Mutational analysis of a nanobody designed against a Lactobacillales phage integrase domain protein

The target was a Lactobacillales protein containing a phage integrase N-terminal SAM-like domain, and the sequence used may represent one domain of it. The binding site comprised helical surface and an adjoining loop, with acidic side chains next to hydrophobic ones.

Target sequence: MQLEQLVKEYLLELKLENYSKRTIETYRQHINKFISFYKEEIDTDLDIDNISKIHYKLFISQLLDNSLRATYINAILKSNKALWNYLVLERVLKTSPMDSIKLLKEDKQTLTTFKQGNKEYVKCLENGHLFRC

Starting nanobody sequence: QVQLVESGGGLVQAEGSLRLSCLVSGDIFNVVAMGWYRQAPGKQREFVARIPPKSPPKYADSVRGRFTISKDNSKKTLYLQMGSLQPEDTAVYYCRLLKLGRYWGQGTQVTVSS

Predicted complex (target, then binder):
């Protein structure tokens, strides 16, 4: 079974489950980043039986080499994980090639400082949430 | 860890033949596309041939019909059979696993005399 046809079926399923057009387009773009990588570096034959975790490890390595931020890479990985989980749920595959692929650690960053009394504090961002470092 | 070791280069007369070999250490043999590139003196590296795990090989126009890329999975070895060699084929030949540049061999010199 070819991955591109299965992606079309998955995106149709999202539409039938009433996901927004914007969400569906985001998933399509994130999944197409992997497909483009695979065609360029691995093979133009996208039979899902040949796609494994090492291909996703190599894909992540390429995204990091292109200096993409961990939060953006994780968004791409989440869309891809959702696709493969759908294919396992539909019994197209027995196991996902992404089962052992962990999300990247996101850096804690100082966003602002603020004062409380005479003390100065910094805020950090983790998983989209502000917290006191 | 991946290592690539090219061999089989040398001096050959025009219209002669050589076979280059690339021994691939590591678990990625035939997991990714594998290929040959070459660099002539004073020029940029250029694509020669590529063999994916499943799809047919592809060749640069300048070598199509003269060169054959192949692989031996049991020996984890990539080959380039070069026939009808011309002086313009003189270059350092590199085997390669990915375009990202981490998986290059050290190269093997091919010199074609007229």
């Amino acid at each position: 079974m070819q991955l591109e046809q299965l992606v079309k079926e998955y995106l149709l399923e999202l539409k039938l489950e009433n996901y927004s057009k914007r969400t569906i387009e985001t998933y399509r773009q994130h999944i197409n980043k992997f497909i483009s990588f695979y065609k360029e570096e691995i093979d133009t034959d996208l039979d899902i039986d040949n796609i494994s975790k090492i291909h996703y490890k190599l894909f992540i390595s390429q995204l990091l080499d292109n200096s993409l931020r961990a939060t953006y890479i994780n968004a791409i990985l989440k869309s891809n994980k959702a696709l493969w989980n759908y294919l396992v749920l539909e019994r197209v595959l027995k196991t996902s090639p992404m089962d052992s692929i962990k999300l990247l650690k996101e850096d804690k960053q100082t966003l602002t400082t603020f004062k409380q009394g005479n003390k100065e504090y910094v805020k950090c961002l983790e998983n989209g949430h502000l917290f006191r470092c | 860890q991946v290592q690539l070791v090219e061999s089989g280069g040398g001096l050959v007369q025009a219209e002669g033949s050589l076979r280059l070999s690339c021994l691939v250490s590591g678990d990625i043999f035939n997991v990714v596309a594998m290929g040959w590139y070459r660099q002539a003196p004073g020029k940029q590296r250029e694509f020669v041939a590529r063999i994916p795990p499943k799809s047919p090989p592809k060749y640069a126009d300048s070598v199509r019909g003269r060169f054959t890329i192949s692989k031996d999975n049991s020996k984890k070895t990539l080959y380039l059979q070069m026939g009808s060699l011309q002086p313009e084929d003189t270059a350092v030949y590199y085997c390669r696993l990915l375009k990202l540049g981490r998986y290059w061999g050290q190269g093997t010199q091919v010199t074609v005399s007229s």

All structures and outcomes described here were predicted computationally, and none was measured in an experiment. Residues are numbered sequentially along each chain, not by an antibody scheme.

In the starting model, CDR1 of the 114-residue nanobody rested on target Ile42 and Ile54, and its Ala33 formed main-chain hydrogen bonds with target Glu41 and Ile42. CDR2 gathered around target Asp43 in the loop, while CDR3 met target Glu41. Each candidate carried mutations in the binder and was compared with the parent sequence, meaning the best design up to that point.

The first candidate combined Ile28Trp in CDR1 with Lys99His in CDR3, and predicted binding was reduced. Ile28 had made no steady contact, whereas the Lys99 backbone had hydrogen-bonded to target Glu41. The candidate could not be placed reliably on the target, and the two effects could not be separated.

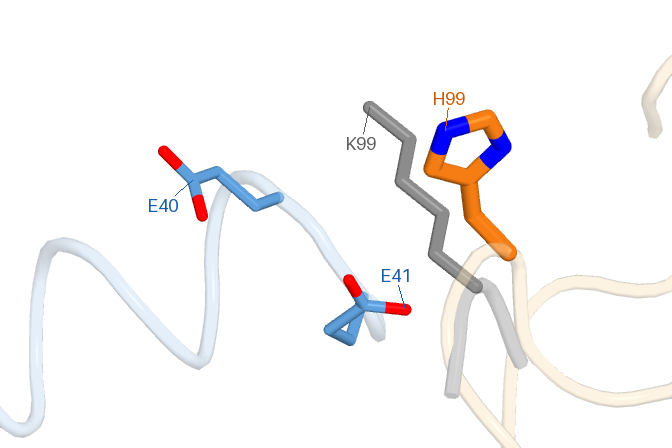
Lys99His is shown near target Glu40 and Glu41, with the old side chain in gray, the new one in orange and target residues in blue. Dashes in these pictures mark polar contacts in a single prediction; some don't hold up in repeat predictions, and the text doesn't count them.

Lys54Ser, in CDR2, gave a predicted loss. The backbone hydrogen bond to target Asp43 survived, but serine lay against target Asp45 where lysine had reached Asn50. Removing a long, positively charged side chain beside an acidic loop may have cost both surface contact and electrostatic attraction.

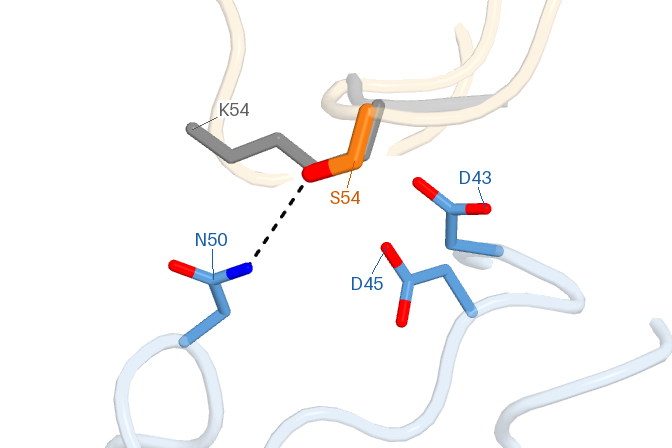
Lys54Ser is shown with target Asp43, Asp45 and Asn50.

With Pro52Val and Lys54Arg together in CDR2, the nanobody was predicted to bind far more weakly. Both original residues had contacted target Asp43, and no dependable binding geometry emerged for their replacements. Arginine preserves the charge, so losing proline's constraint on the loop was a plausible cause, although neither mutation was tested alone.

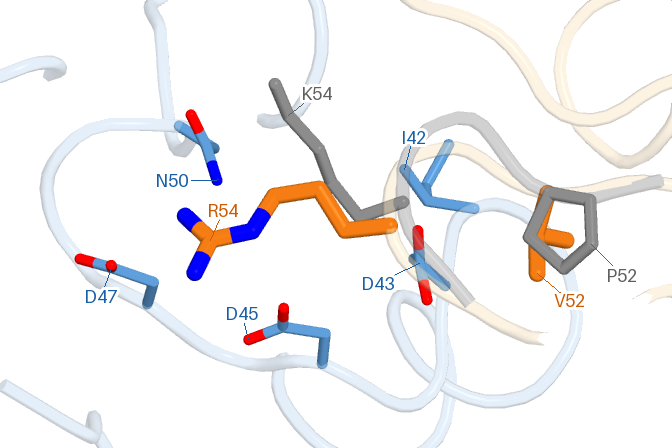
Pro52Val and Lys54Arg are overlaid on the parent pose near target Asp43, Asp45 and Asn50.

Lys99Leu produced a large predicted loss. Lysine had bonded to target Glu41 through its backbone, which leucine could in principle also do, yet the modelled complex became uncertain. Together with the earlier histidine candidate, this suggested a role for positive charge near the target's glutamates.

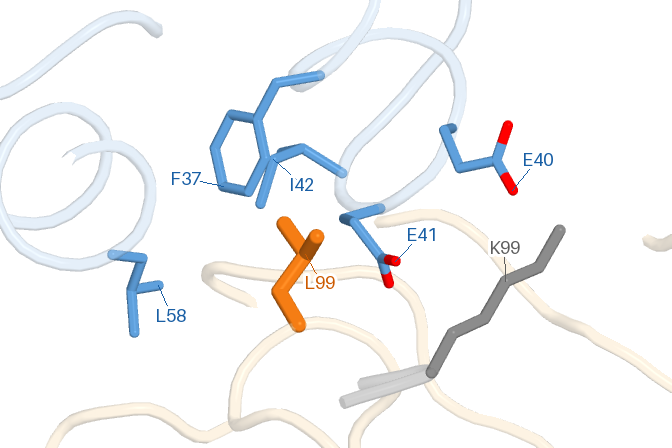
Lys99Leu is overlaid on the parent pose near target Phe37, Glu40 and Glu41.

Pro52Arg alone reduced predicted binding. Arginine kept the contact with target Asp43 and added a hydrogen bond to the backbone of target Lys39. However, the nanobody shifted, losing the main-chain bond from Ala33 to target Ile42 and the contact of Lys54 with target Asn50. The new bond apparently did not repay the rearrangement.

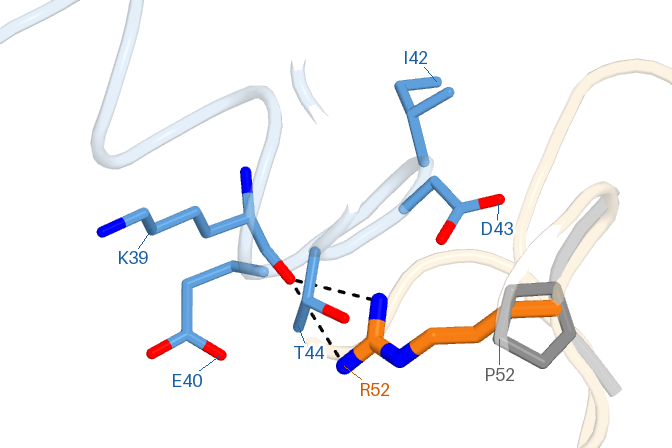
Pro52Arg is shown with target Lys39, Glu40 and Asp43.

Pairing Pro52Arg with Lys54Tyr left predicted binding essentially unchanged. Arg52 again reached target Lys39, and the shifted nanobody again lacked the bond from Ala33 to target Ile42. Tyr54 kept the backbone bond to target Asp43 and lay against both Asp43 and Asn50. Comparison with Pro52Arg alone indicated that tyrosine offset the penalty, perhaps through its broad ring, but the parent sequence was retained.

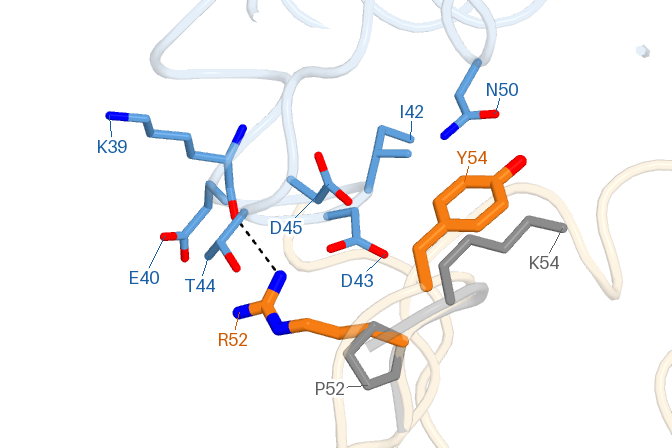
Pro52Arg and Lys54Tyr are shown near target Lys39, Asp43 and Asn50, with the parent overlaid on the new pose.

Ser55Thr in CDR2 and Leu97Ile in CDR3 made no appreciable difference to predicted binding. Threonine, which keeps a hydroxyl group, preserved the backbone and side-chain hydrogen bonds to target Asp43 but not serine's bond to target Thr44. Binder Lys54 also lost contact with target Asn50, and position 97 made no steady contact in either form. Neither mutation was kept.

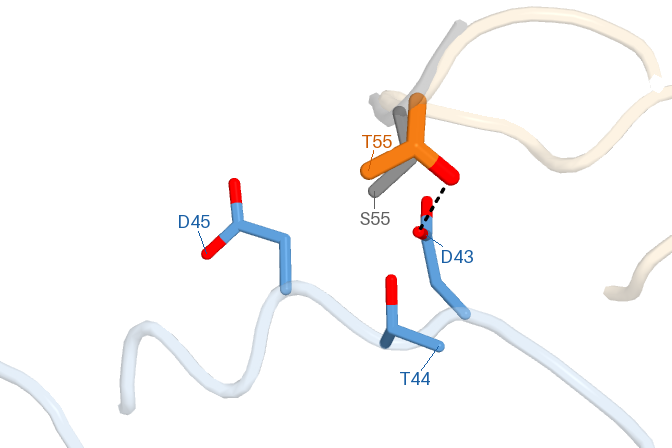
Ser55Thr is shown with target Asp43, Thr44 and Asp45.

The candidate carrying Ile28Leu and the CDR2 mutation Pro53Arg was predicted to bind more weakly. Position 28 still had no steady partner. At position 53, proline's contact with target Asp43 gave way to a hydrogen bond to the backbone of target Asn50, possibly a poor return for immobilizing a flexible, charged side chain.

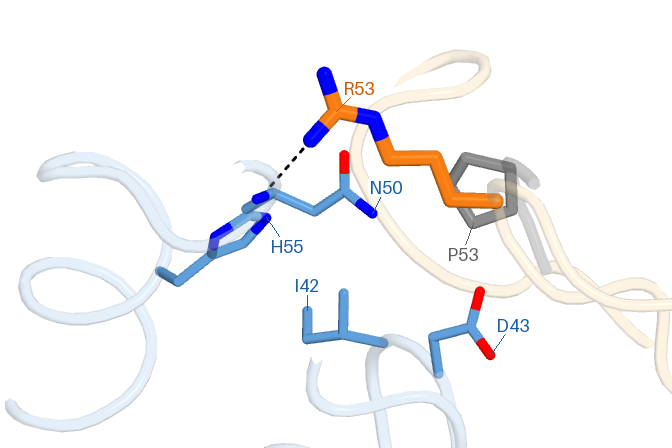
Pro53Arg is shown near target Asp43, Asn50 and His55, with the parent overlaid on the new pose.

Pro53Phe improved predicted binding. Where proline had touched target Asp43, phenylalanine settled against target Ile42, Asn50 and His55 and formed a main-chain hydrogen bond with Ile42. Binder Ala33 lost its own bond to that residue, while the backbone of binder Leu100 gained one to target Glu41. An aromatic ring probably covered this partly hydrophobic surface better than proline or arginine. This candidate became the parent sequence.

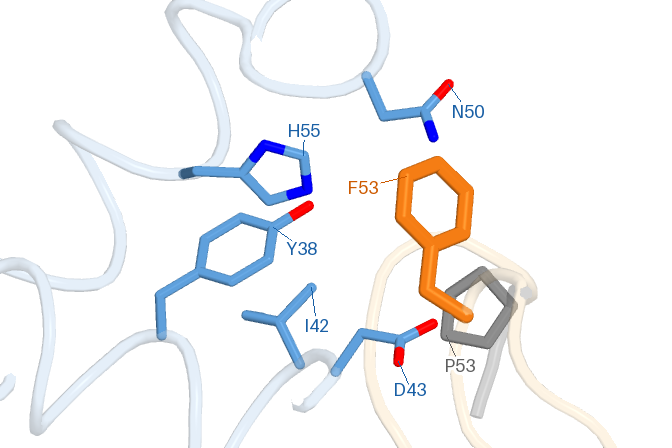
Pro53Phe is shown with target Ile42, Asp43, Asn50 and His55.

Val32Tyr, in CDR1, sharply reduced predicted binding. Valine had rested on target Ile42, and with tyrosine the nanobody had no well-defined placement. The larger ring may have been difficult to accommodate among the surrounding residues of this parent.

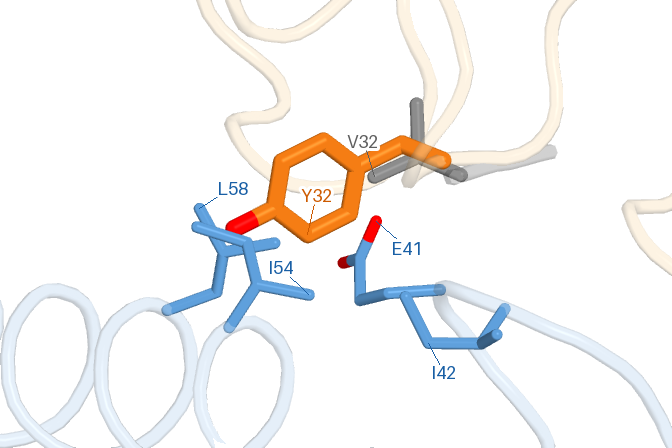
Val32Tyr is overlaid on the parent pose near target Glu41, Ile42, Ile54 and Leu58.

Val32Tyr combined with Leu100Asn in CDR3 gave a predicted gain. Tyr32 contacted target Glu41 and Leu58 as well as Ile42. Asn100 kept the backbone bond to target Glu41 and replaced leucine's packing against Glu41 and Gln62 with a hydrogen bond to Gln62. The gain came despite lost hydrogen bonds from binder Val31 and Arg50 to target His55 and Glu40, respectively, and lost contact between binder Phe53 and target Asn50.

Only Leu100Asn distinguished this candidate from the preceding one, so it accounted for the reversal, perhaps because a smaller, polar residue left room for the tyrosine. Its effect without Tyr32 was not examined. Both mutations were carried forward.

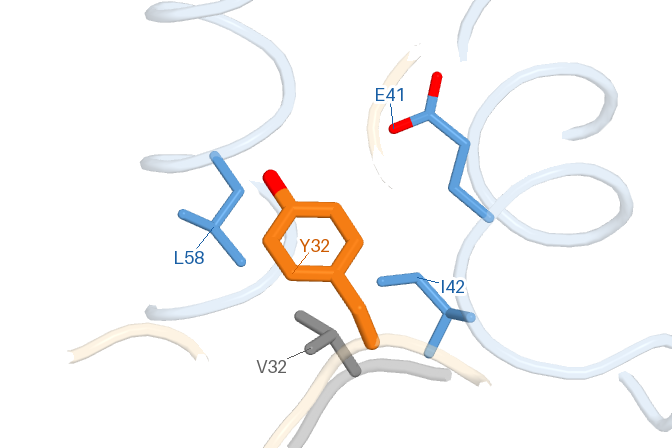
Val32Tyr is shown with target Glu41, Ile42 and Leu58.

With Ile28Phe, Lys58Gln and Leu98Tyr, one in each CDR, the nanobody was predicted to bind more tightly. Position 28, previously without a steady partner, now met the hydrophobic helix residues Ile54 and Leu58 of the target. Tyr98 lay against target Glu41, where leucine had only grazed Glu40 and Glu41, and binder Gln58 gained a marginal contact with target Thr44. The aromatic rings seemed the likeliest contributors, but no mutation was isolated. All three entered the parent sequence.

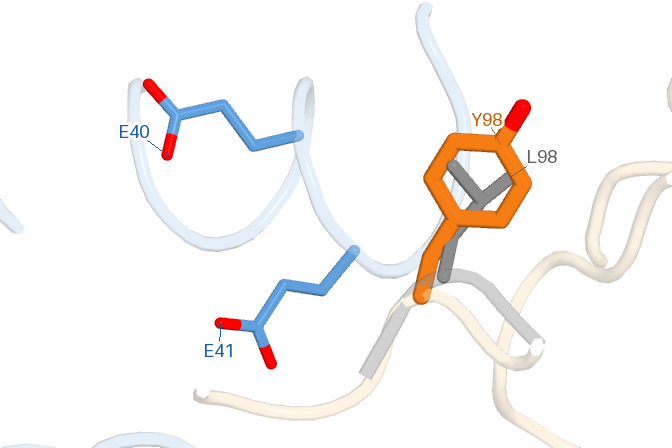
Leu98Tyr is shown with target Glu40 and Glu41.

A large predicted loss followed Ser55Tyr, Lys99Ser and Asn100Asp. In the parent, Ser55 hydrogen-bonded to target Asp43, while Lys99 brushed target Glu41 and the Asn100 backbone bonded to it. No trustworthy complex was obtained. Crowding at position 55 and a more negative CDR3 facing a glutamate were both possible causes.

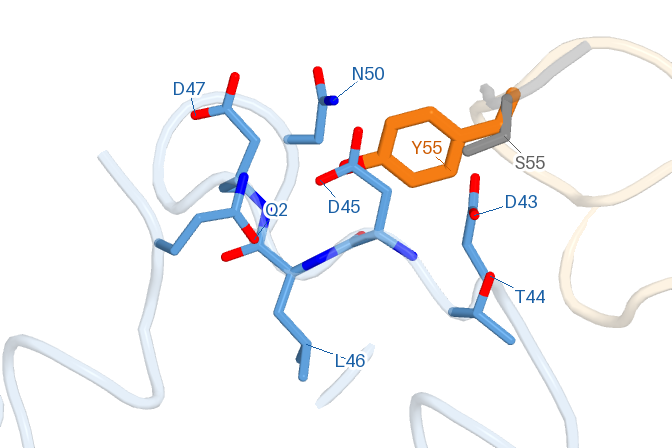
Ser55Tyr is overlaid on the parent pose near target Asp43, Thr44 and Asp45.

Phe53Asn with Lys54His reduced predicted binding. Asn53 retained the interactions with target Ile42 and added a backbone bond to Asp43, but no longer touched target His55. His54 engaged more of the target than lysine had, contacting Tyr38 and adding hydrogen bonds to Asp43, Asn50 and the Asp45 backbone. Binder Arg50 also gained a bond to the backbone of target Lys39. These polar interactions, which compete with water, may not have compensated for the missing phenyl ring.

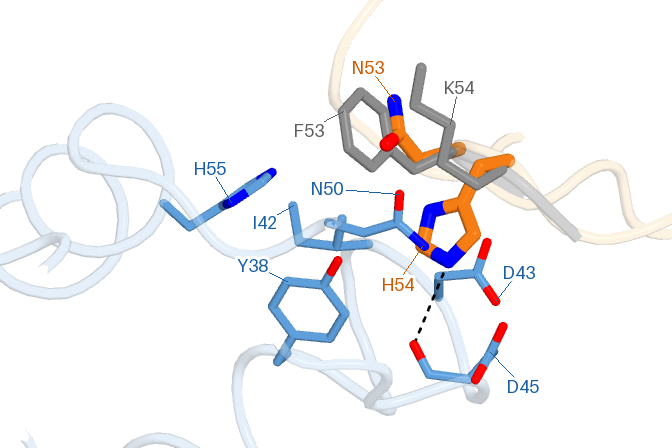
Phe53Asn and Lys54His are shown with target Tyr38, Ile42, Asp43, Asp45, Asn50 and His55.

The combination of Val31Met, Ala33Leu and Pro52Tyr was predicted to bind much more weakly. The original residues had met target Leu58, the Glu41 backbone and Asp43, respectively, and the new contacts could not be assigned with confidence. All three mutations added bulk, which may have prevented the close approach needed for main-chain pairing.

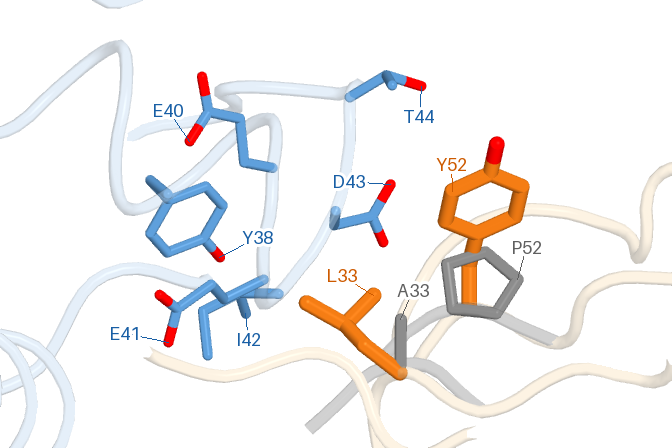
Ala33Leu and Pro52Tyr are overlaid on the parent pose near target Glu41, Ile42 and Asp43.

Phe28Asp, Arg50Leu and Pro52Ile together greatly reduced predicted binding, leaving no reliable pose. A charge replaced the ring that had covered target Ile54 and Leu58, while CDR2 lost both an arginine near target Thr44 and the proline against target Asp43. Any of these changes could have contributed.

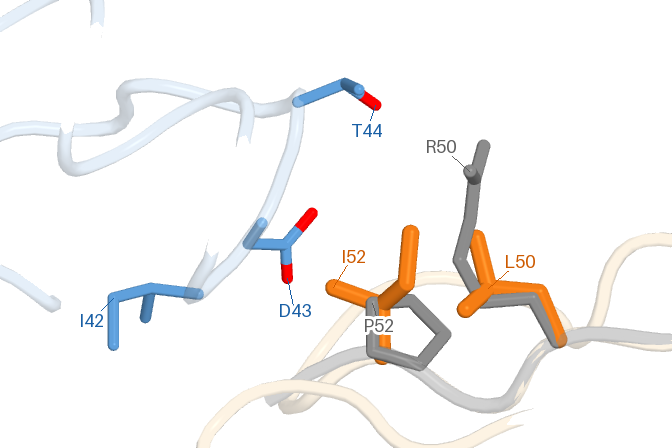
Arg50Leu and Pro52Ile are overlaid on the parent pose near target Ile42, Asp43 and Thr44.

Arg50Ile on its own caused a large predicted loss, and the nanobody's placement became uncertain. Arg50 had only grazed target Thr44, so direct contacts did not explain the result. Its charge may have complemented the acidic site, or its side chain may have supported the binding loops.

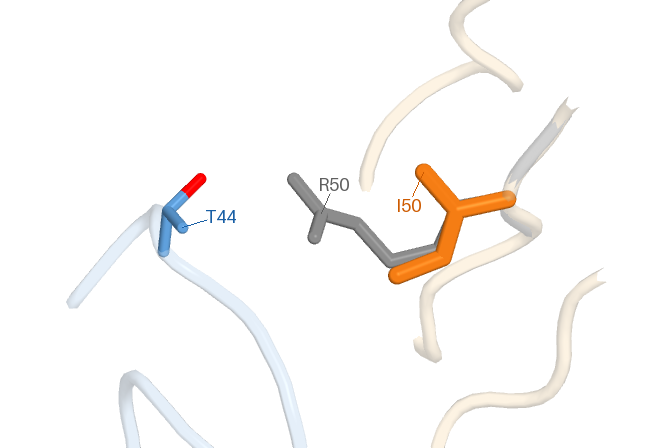
Arg50Ile is overlaid on the parent pose near target Thr44.

With Tyr32Phe, Ser55Asp and Tyr98Gly, predicted binding fell steeply and no convincing complex was modelled. The mutations removed the hydroxyl from a ring contacting target Glu41, Ile42 and Leu58, put a carboxylate where serine had bonded to target Asp43, and deleted the ring at position 98 beside target Glu41. Charge repulsion and lost packing were plausible but inseparable explanations.

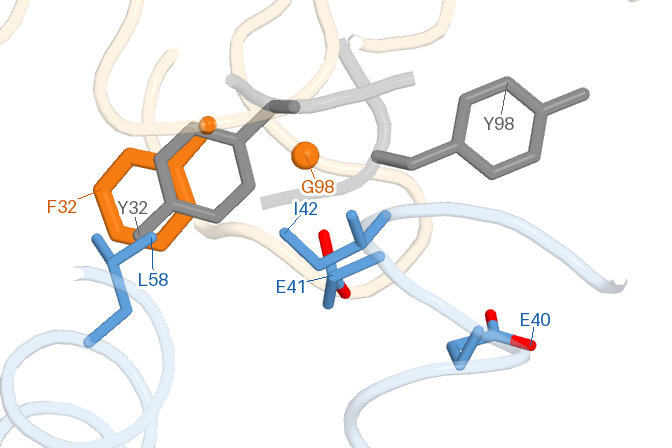
Tyr32Phe and Tyr98Gly are shown with target Glu40, Glu41, Ile42 and Leu58.

The best design overall carried Ile28Phe, Val32Tyr, Pro53Phe, Lys58Gln, Leu98Tyr and Leu100Asn. It was predicted to bind far more tightly than the starting nanobody, and its interface was modelled with confidence.

Final sequence: QVQLVESGGGLVQAEGSLRLSCLVSGDFFNVYAMGWYRQAPGKQREFVARIPFKSPPQYADSVRGRFTISKDNSKKTLYLQMGSLQPEDTAVYYCRLYKNGRYWGQGTQVTVSS

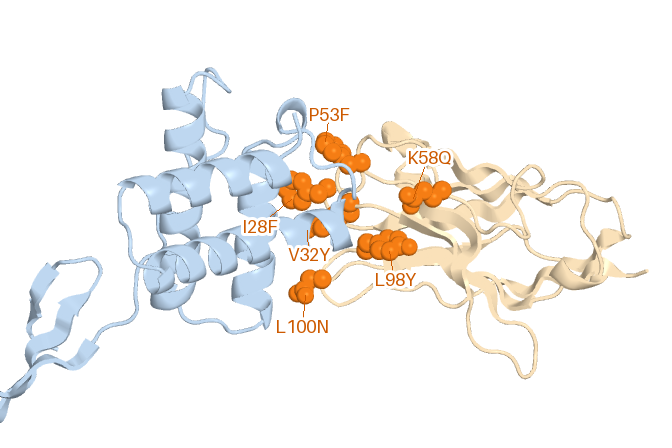
The final complex is shown with the target in pale blue, the binder in pale orange and side chains that differ from the start as orange spheres.

Overall, the predictions favored a binder that held target Glu41, Ile42 and Asp43 through backbone hydrogen bonds from positions 33, 53, 54, 55 and 100, with aromatic packing around them. Phe53 against target Ile42 and His55 had the clearest individual support. Tyr32 across target Glu41, Ile42 and Leu58 was favored with Asn100 but not with Leu100. Phe28 on target Ile54 and Leu58 and Tyr98 on target Glu41 were favored as part of a group. Position 55 suited a small hydroxyl side chain directed at target Asp43, and position 54 suited lysine or, alongside Arg52, tyrosine.

The predictions also favored keeping binder Arg50, Pro52 and Lys99, although their direct contacts were modest. On the weaker evidence of combined mutations, they argued against bulk at binder positions 33 and 55, acidic residues at 28, 55 and 100, and trading the ring at 53 for additional hydrogen bonds.